The target is the UPF0339 protein ACIAD0721.

Target sequence: MSGWYEISQAKDGQYRFVLKAGNGEIILTSELYKAKASAENGIASVQKNSSDDARYERLVAKNDKPYFNLKAANHQVIGTSQFYASEQSRDKGIESVKNNGTTATVKDLTG

Starting nanobody, numbered sequentially along the chain: EVQLVESGGGLVQAGGSLRLSCVASGIEVEDEILAWYRQPPGNERDWVATIWYDEITYADSVKGRFTVSRDNAKNTLYLQMNSLEPEDTATYYCWDDFNRIWGQGTLVTVSS

Predicted complex (target, then binder):
Amino acid sequence: MSGWYEISQAKDGQYRFVLKAGNGEIILTSELYKAKASAENGIASVQKNSSDDARYERLVAKNDKPYFNLKAANHQVIGTSQFYASEQSRDKGIESVKNNGTTATVKDLTG
Amino acid sequence: EVQLVESGGGLVQAGGSLRLSCVASGIEVEDEILAWYRQPPGNERDWVATIWYDEITYADSVKGRFTVSRDNAKNTLYLQMNSLEPEDTATYYCWDDFNRIWGQGTLVTVSS
């Protein structure tokens, strides 16, 4: 089953989106946006960039846990992963974003 | 500083129930994307459930048996686990997606 995006509004009025894999696990999380249209543009950017391995920045957090960013062509971070237990798990996460990120399905949870 | 502290783990017989707590500080649980994960002995961490505002989603393996809730006044996330099976044995972690913070975990052991 293909994944989907969800967009919602935080208590402070800002917007965020996530990408979920087909099983419902969040595999990519956006920054907060002040405008809904900006979050929607972020979704479009993930849809455009997620299949390109060159857009993935592989990183290690302070606690030595691997993670990744997905970047747009202009190098702006458009989404960030969880912290993984291993590089292998991180790389599986990247493959999951590649497999799910081109989905057109968006669930709007905003009020 | 953001912290998550899990508690409520222990030994329980198959078919039993257990409620885990994740007390948060430095964030508001009602504003955050929060999740439960578990790590079975010798295995990688597996996703269990996510709560985002009013939406809660569960892994297929726990649907109908596990329930997530939160108490905003206590700034606490809960995982109610019913009909426990030996396969549910794991260290359970809560996760704050925005801040990329794991708790230290609480061990659940389900005996047959």

All structures and binding effects described here are computed predictions rather than experimental measurements.

Problem: Relative to the starting nanobody, is the variant with Tyr53 to Phe in CDR2 a tighter or a looser binder?

Solution: Neither; predicted affinity is about the same, so the start remains the incumbent, the best design so far. The mutation removes a hydroxyl and keeps the ring, but neither version can be placed reliably on the target.

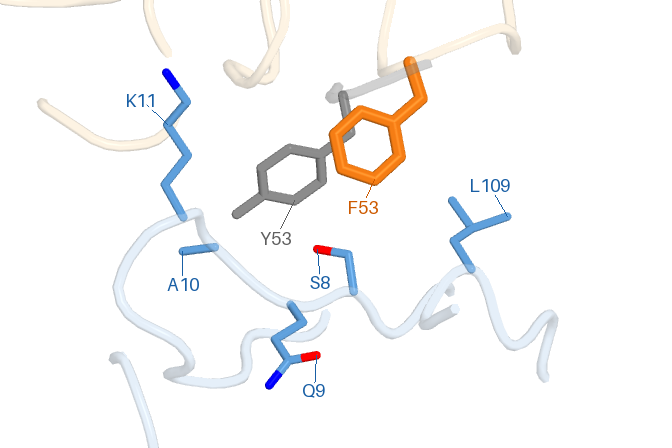
Tyr53 to Phe, with the old side chain gray, the new one orange and target residues, including Ser8, Lys11 and Leu109, blue. Each close-up shows one of several predicted models, with close polar atoms joined by dashes; the text counts only contacts that most of the models share.

Problem: The claim is that Arg100 to Asp in CDR3 improves on the incumbent. Agree or disagree?

Solution: Disagree; it is predicted to bind worse. A long, positive side chain becomes short and negative, though without a dependable model of either complex, no particular contact can be blamed.

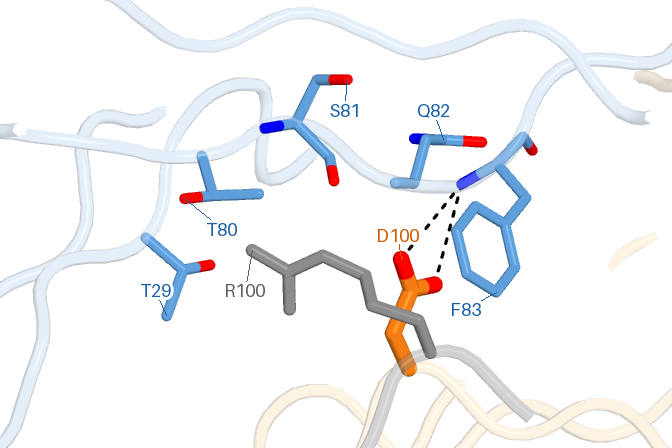
Arg100 to Asp, with target Thr80, Ser81 and Phe83.

Problem: In which direction does Arg100 to Gln shift affinity?

Solution: Downward; predicted affinity drops. The binding geometry is still uncertain, but since neutral glutamine also loses, arginine's charge or reach may matter.

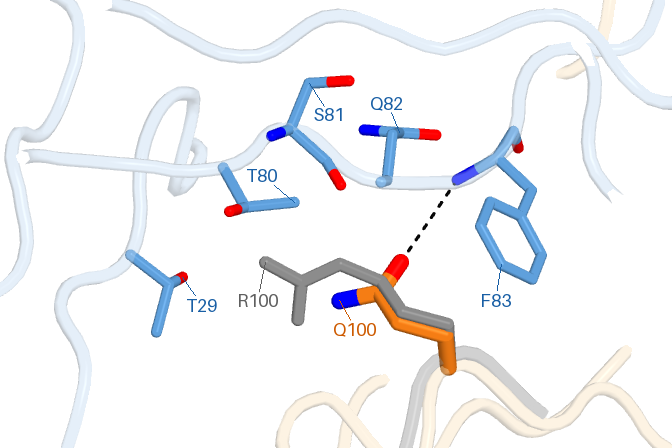
Arg100 to Gln, with target Thr80, Ser81 and Phe83.

Problem: What consequence does Arg100 to Glu have for binding?

Solution: Binding is expected to weaken. No trustworthy structure shows why, although the result again suggests a role for arginine's long, positive side chain. Arg100 stays.

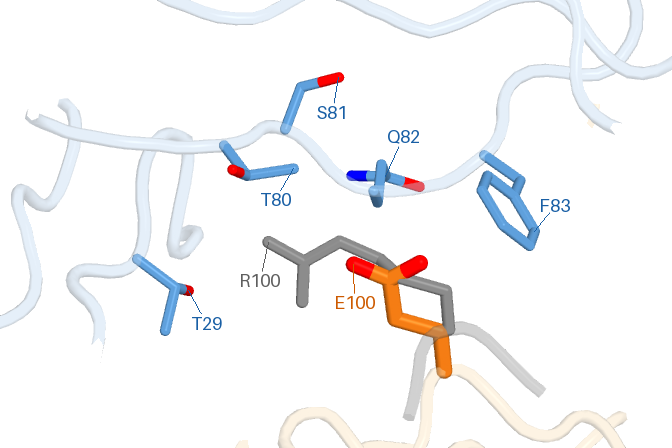
Arg100 to Glu, with target Thr80, Ser81 and Phe83.

Problem: Predict the consequence of Glu55 to Tyr, in CDR2, for target engagement.

Solution: Weaker engagement is predicted. An acid gives way to a neutral ring, and with the interface unresolved, either lost charge or added bulk could be responsible.

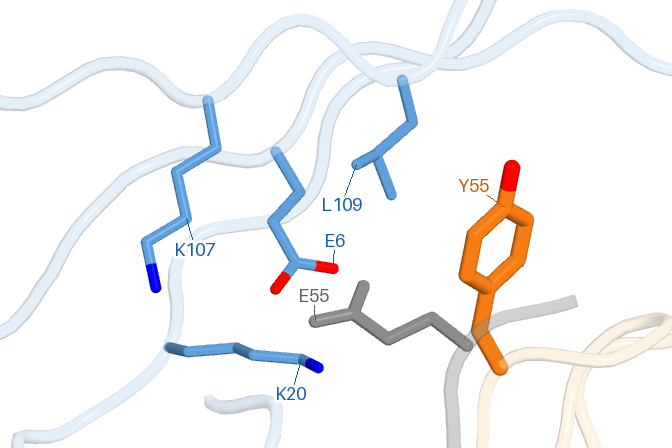
Glu55 to Tyr, with target Glu6, Lys20 and Lys107.

Problem: Does Ile33 to Phe in CDR1 give a tighter or a looser binder than the incumbent?

Solution: Looser, by prediction. The ring may fit less well than the smaller, branched isoleucine, but there are no reliable contacts to confirm this.

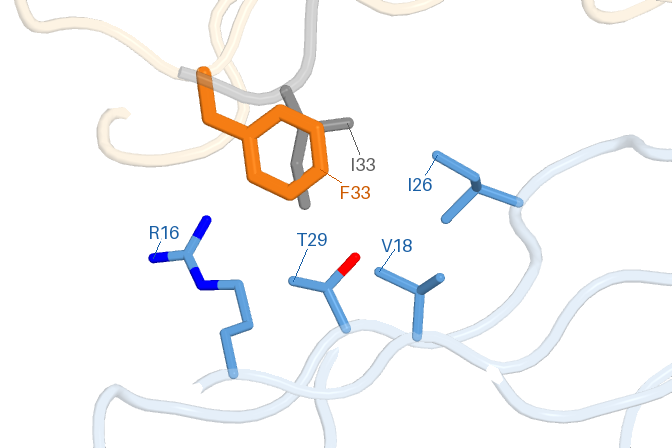
Ile33 to Phe, with target Arg16, Val18 and Ile26.

Problem: The claim is that the Glu55 to Ala variant binds better than the incumbent. Agree or disagree?

Solution: Disagree; computed binding is worse, and the starting design stands. Placement remains uncertain, but small and large neutral replacements both lose, which suggests that the negative charge is useful.

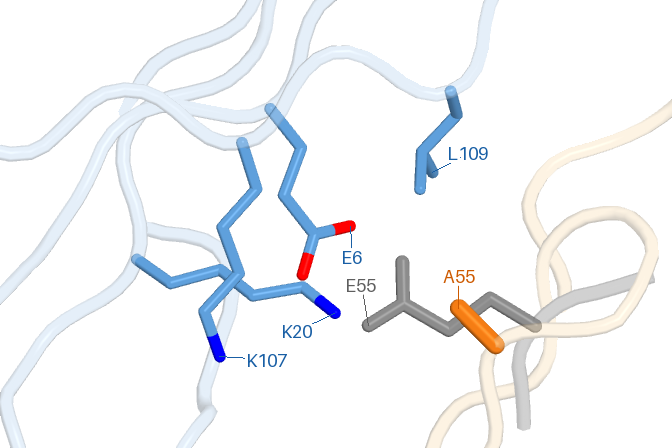
Glu55 to Ala, with target Glu6, Lys20 and Lys107.

Problem: Predict the direction in which Tyr53 to Asp shifts affinity.

Solution: Upward; predicted affinity rises, and this variant becomes the incumbent. The nanobody now takes a well-defined position, with its Asp53 hydrogen bonding to target Ser8. The gain may owe as much to shedding a bulky ring as to forming that bond.

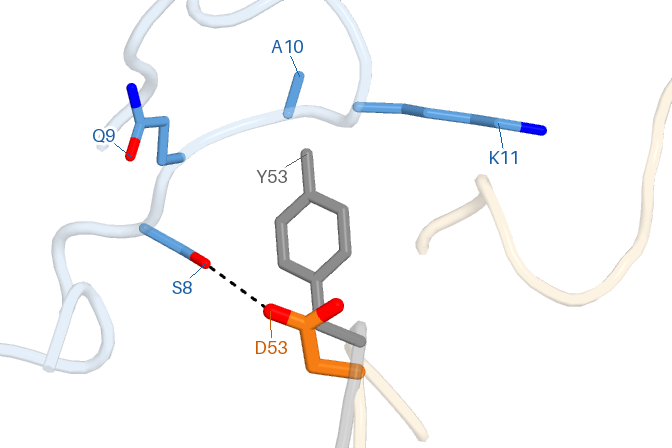
Tyr53 to Asp, with target Ser8, Gln9 and Lys11.

Problem: With Asp53 in place, what does Asp97 to Tyr in CDR3 do to binding?

Solution: Modelled binding becomes stronger, and the mutation is carried forward. Asp97 touches and hydrogen bonds to target Thr29. Tyrosine gives up the bond but lies against both Thr29 and target Ile26, a fairly nonpolar patch that plausibly suits a ring better than a charge.

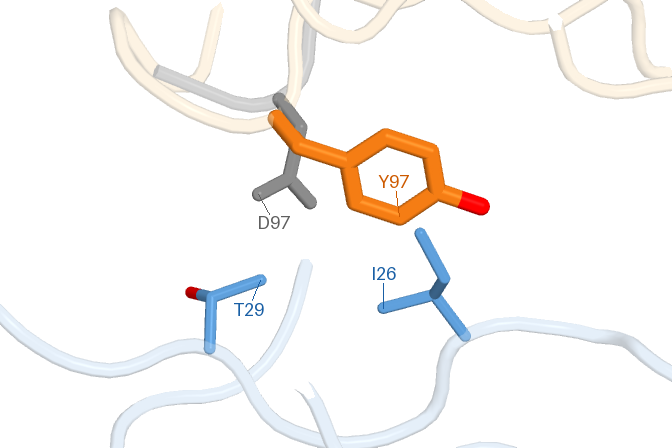
Asp97 to Tyr, with target Ile26 and Thr29.

Problem: Predict how Tyr97 to Met affects target engagement.

Solution: Much weaker engagement is expected. Methionine meets the same target residues, Ile26 and Thr29, so the contacts alone do not explain the drop. A flexible chain may be a poor substitute for a flat, rigid ring.

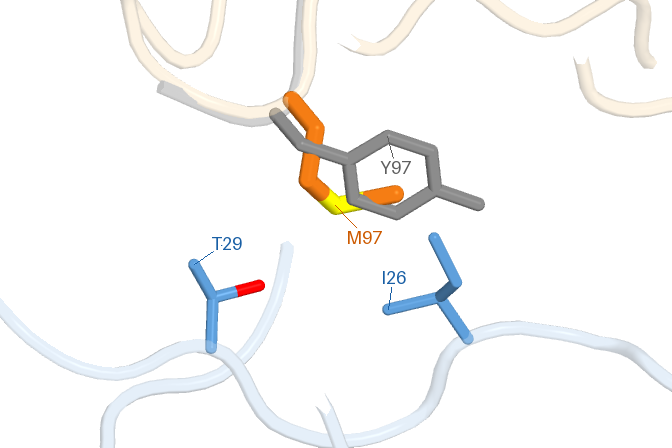
Tyr97 to Met, with target Ile26 and Thr29.

Problem: Relative to the incumbent, does the variant with Trp95 to Ile in CDR3 bind more tightly or more loosely?

Solution: More loosely, in the prediction. Trp95 rests against target Gln82 and Phe83, whereas isoleucine makes no lasting contact. Binder Tyr97 picks up contact with Gln82, but binder Trp102 loses its hydrogen bond to the Phe83 backbone. The large indole seems to support this part of the interface, and it stays.

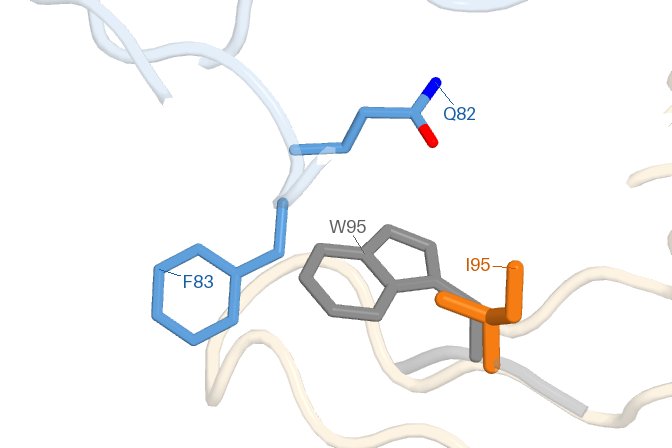
Trp95 to Ile, with target Gln82 and Phe83.

Problem: The claim is that Tyr97 to Asn makes a better binder than the incumbent. Agree or disagree?

Solution: Disagree; it is predicted to bind far worse. Asparagine touches and hydrogen bonds to target Thr29 but misses Ile26, and binder Trp95 loses contact with target Phe83. A polar bond apparently cannot replace the ring's packing.

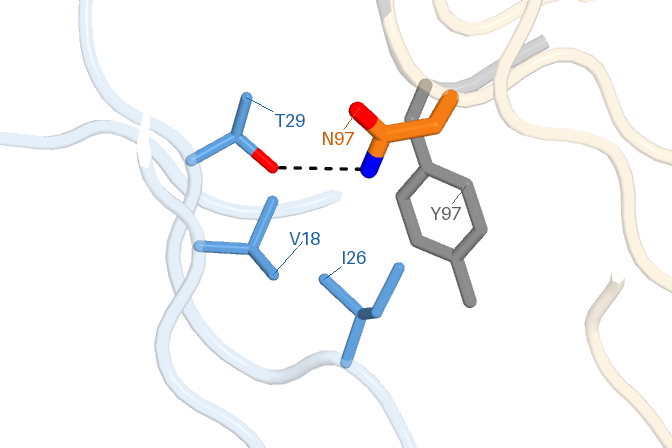
Tyr97 to Asn, with target Val18, Ile26 and Thr29.

Problem: Which way does Tyr97 to Phe move affinity?

Solution: Neither way; predicted affinity is about unchanged, so Tyr97 stays. Phenylalanine keeps contact with target Ile26 but not Thr29, while binder Arg100 gains a hydrogen bond to the backbone of target Ser81. The ring appears to matter more than its hydroxyl.

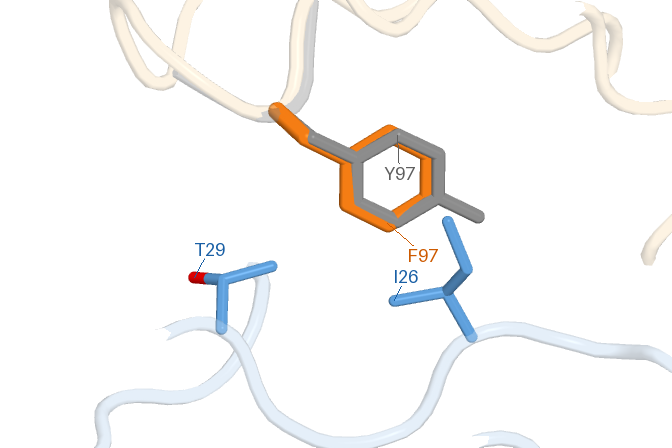
Tyr97 to Phe, with target Ile26 and Thr29.

Problem: What consequence does Tyr97 to Leu have for binding?

Solution: Computed binding becomes much weaker. Where tyrosine sits against target Ile26 and Thr29, the leucine variant has no reliable placement at all. Hydrophobicity without a ring seems insufficient here.

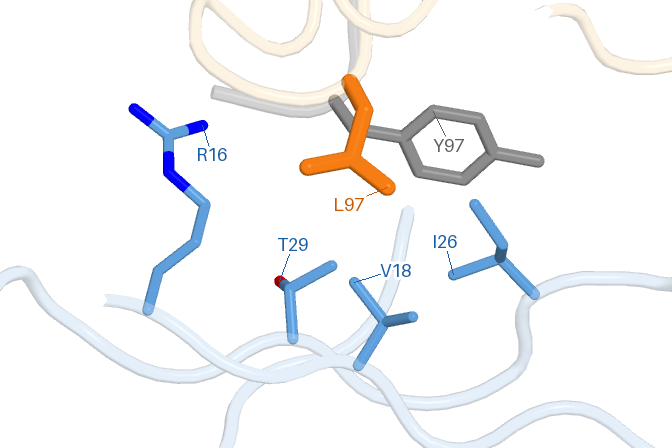
Tyr97 to Leu, with target Val18, Ile26 and Thr29.

Problem: Predict the consequence of Trp52 to Leu, in CDR2, for target engagement.

Solution: Much stronger engagement is predicted, making this the new incumbent. Trp52 presses on target Ser8, while leucine only grazes target Glu6, Ser8, Val18, Ile26 and Leu109. New packing appears elsewhere: binder Ile33 meets target Arg16, and binder Phe98 meets target Val18 and Thr29. Removing the bulky indole may let the other loops settle onto the target's strands.

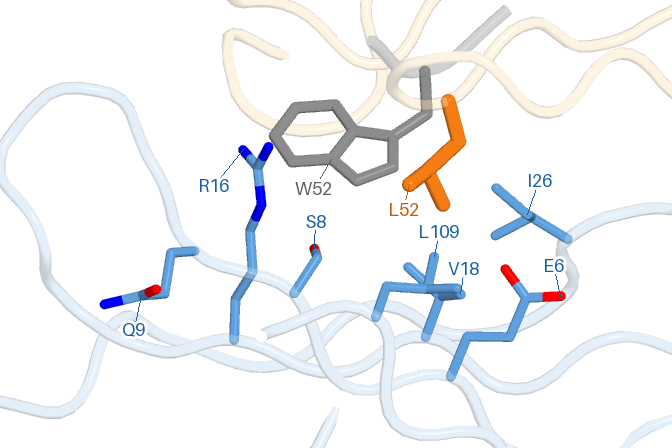
Trp52 to Leu, with target Ser8, Arg16, Val18 and Ile26.

Problem: Compared with the incumbent, now carrying Leu52, is the Asp53 to Leu variant a tighter or a looser binder?

Solution: Neither; modelled affinity is about equal, and Asp53 is retained. In this background aspartate only brushes target Ser8 and Leu109, while leucine rests against Leu109. That such different side chains tie suggests that the earlier gain comes largely from losing the aromatic ring.

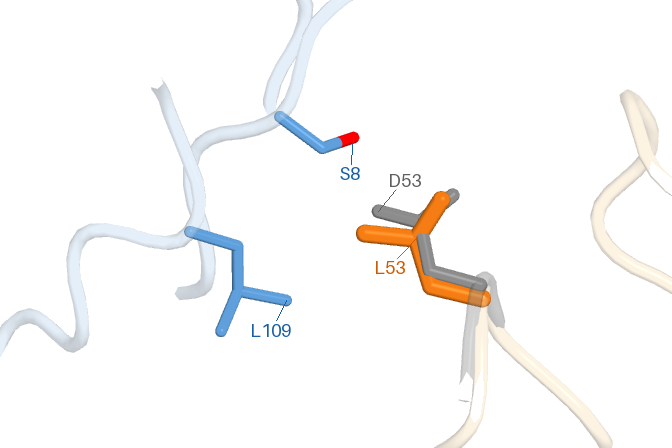
Asp53 to Leu, with target Ser8 and Leu109.

The best design overall combines Trp52 to Leu, Tyr53 to Asp and Asp97 to Tyr. It has a confidently modelled interface and is predicted to bind far better than the start.

Final sequence: EVQLVESGGGLVQAGGSLRLSCVASGIEVEDEILAWYRQPPGNERDWVATILDDEITYADSVKGRFTVSRDNAKNTLYLQMNSLEPEDTATYYCWDYFNRIWGQGTLVTVSS

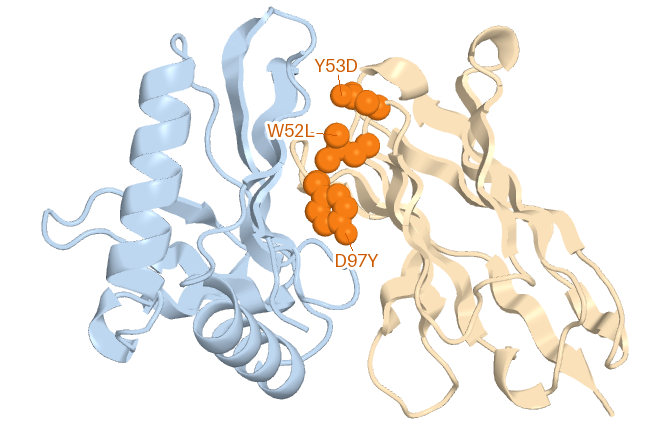
The final complex, with the target pale blue, the binder pale orange and the side chains that differ from the start as orange spheres.

Against this target, the predictions favor an aromatic CDR3. Binder position 97 does best with tyrosine or phenylalanine against target Ile26, and position 95 with tryptophan against target Gln82 and Phe83. Binder Phe98, never mutated, covers target Arg16, Val18, Thr29 and Leu32.

They also favor keeping two charged residues, whose final contacts suggest why. Binder Arg100 lies against target Tyr67 and Phe83 and hydrogen bonds to Thr80 and the Ser81 backbone. Binder Glu55 forms salt bridges with target Lys20 and Lys107, despite sitting near target Glu6.

Untested positions add further contacts. Binder Asp31 pairs with target Lys11, and in the framework, Tyr37 hydrogen bonds to target Glu25 and Gln82, Glu44 to target Ser86 and Ser89, and Trp102 to the target Phe83 backbone, while Trp47 covers target Asn23 through Glu25.

In CDR2, the predictions favor less bulk near target Ser8: leucine at 52, and aspartate or leucine at 53. They argue against tryptophan at 52, aromatic rings at 53, phenylalanine at 33, isoleucine at 95, nonaromatic side chains at 97, and giving up either the acid at 55 or the arginine at 100.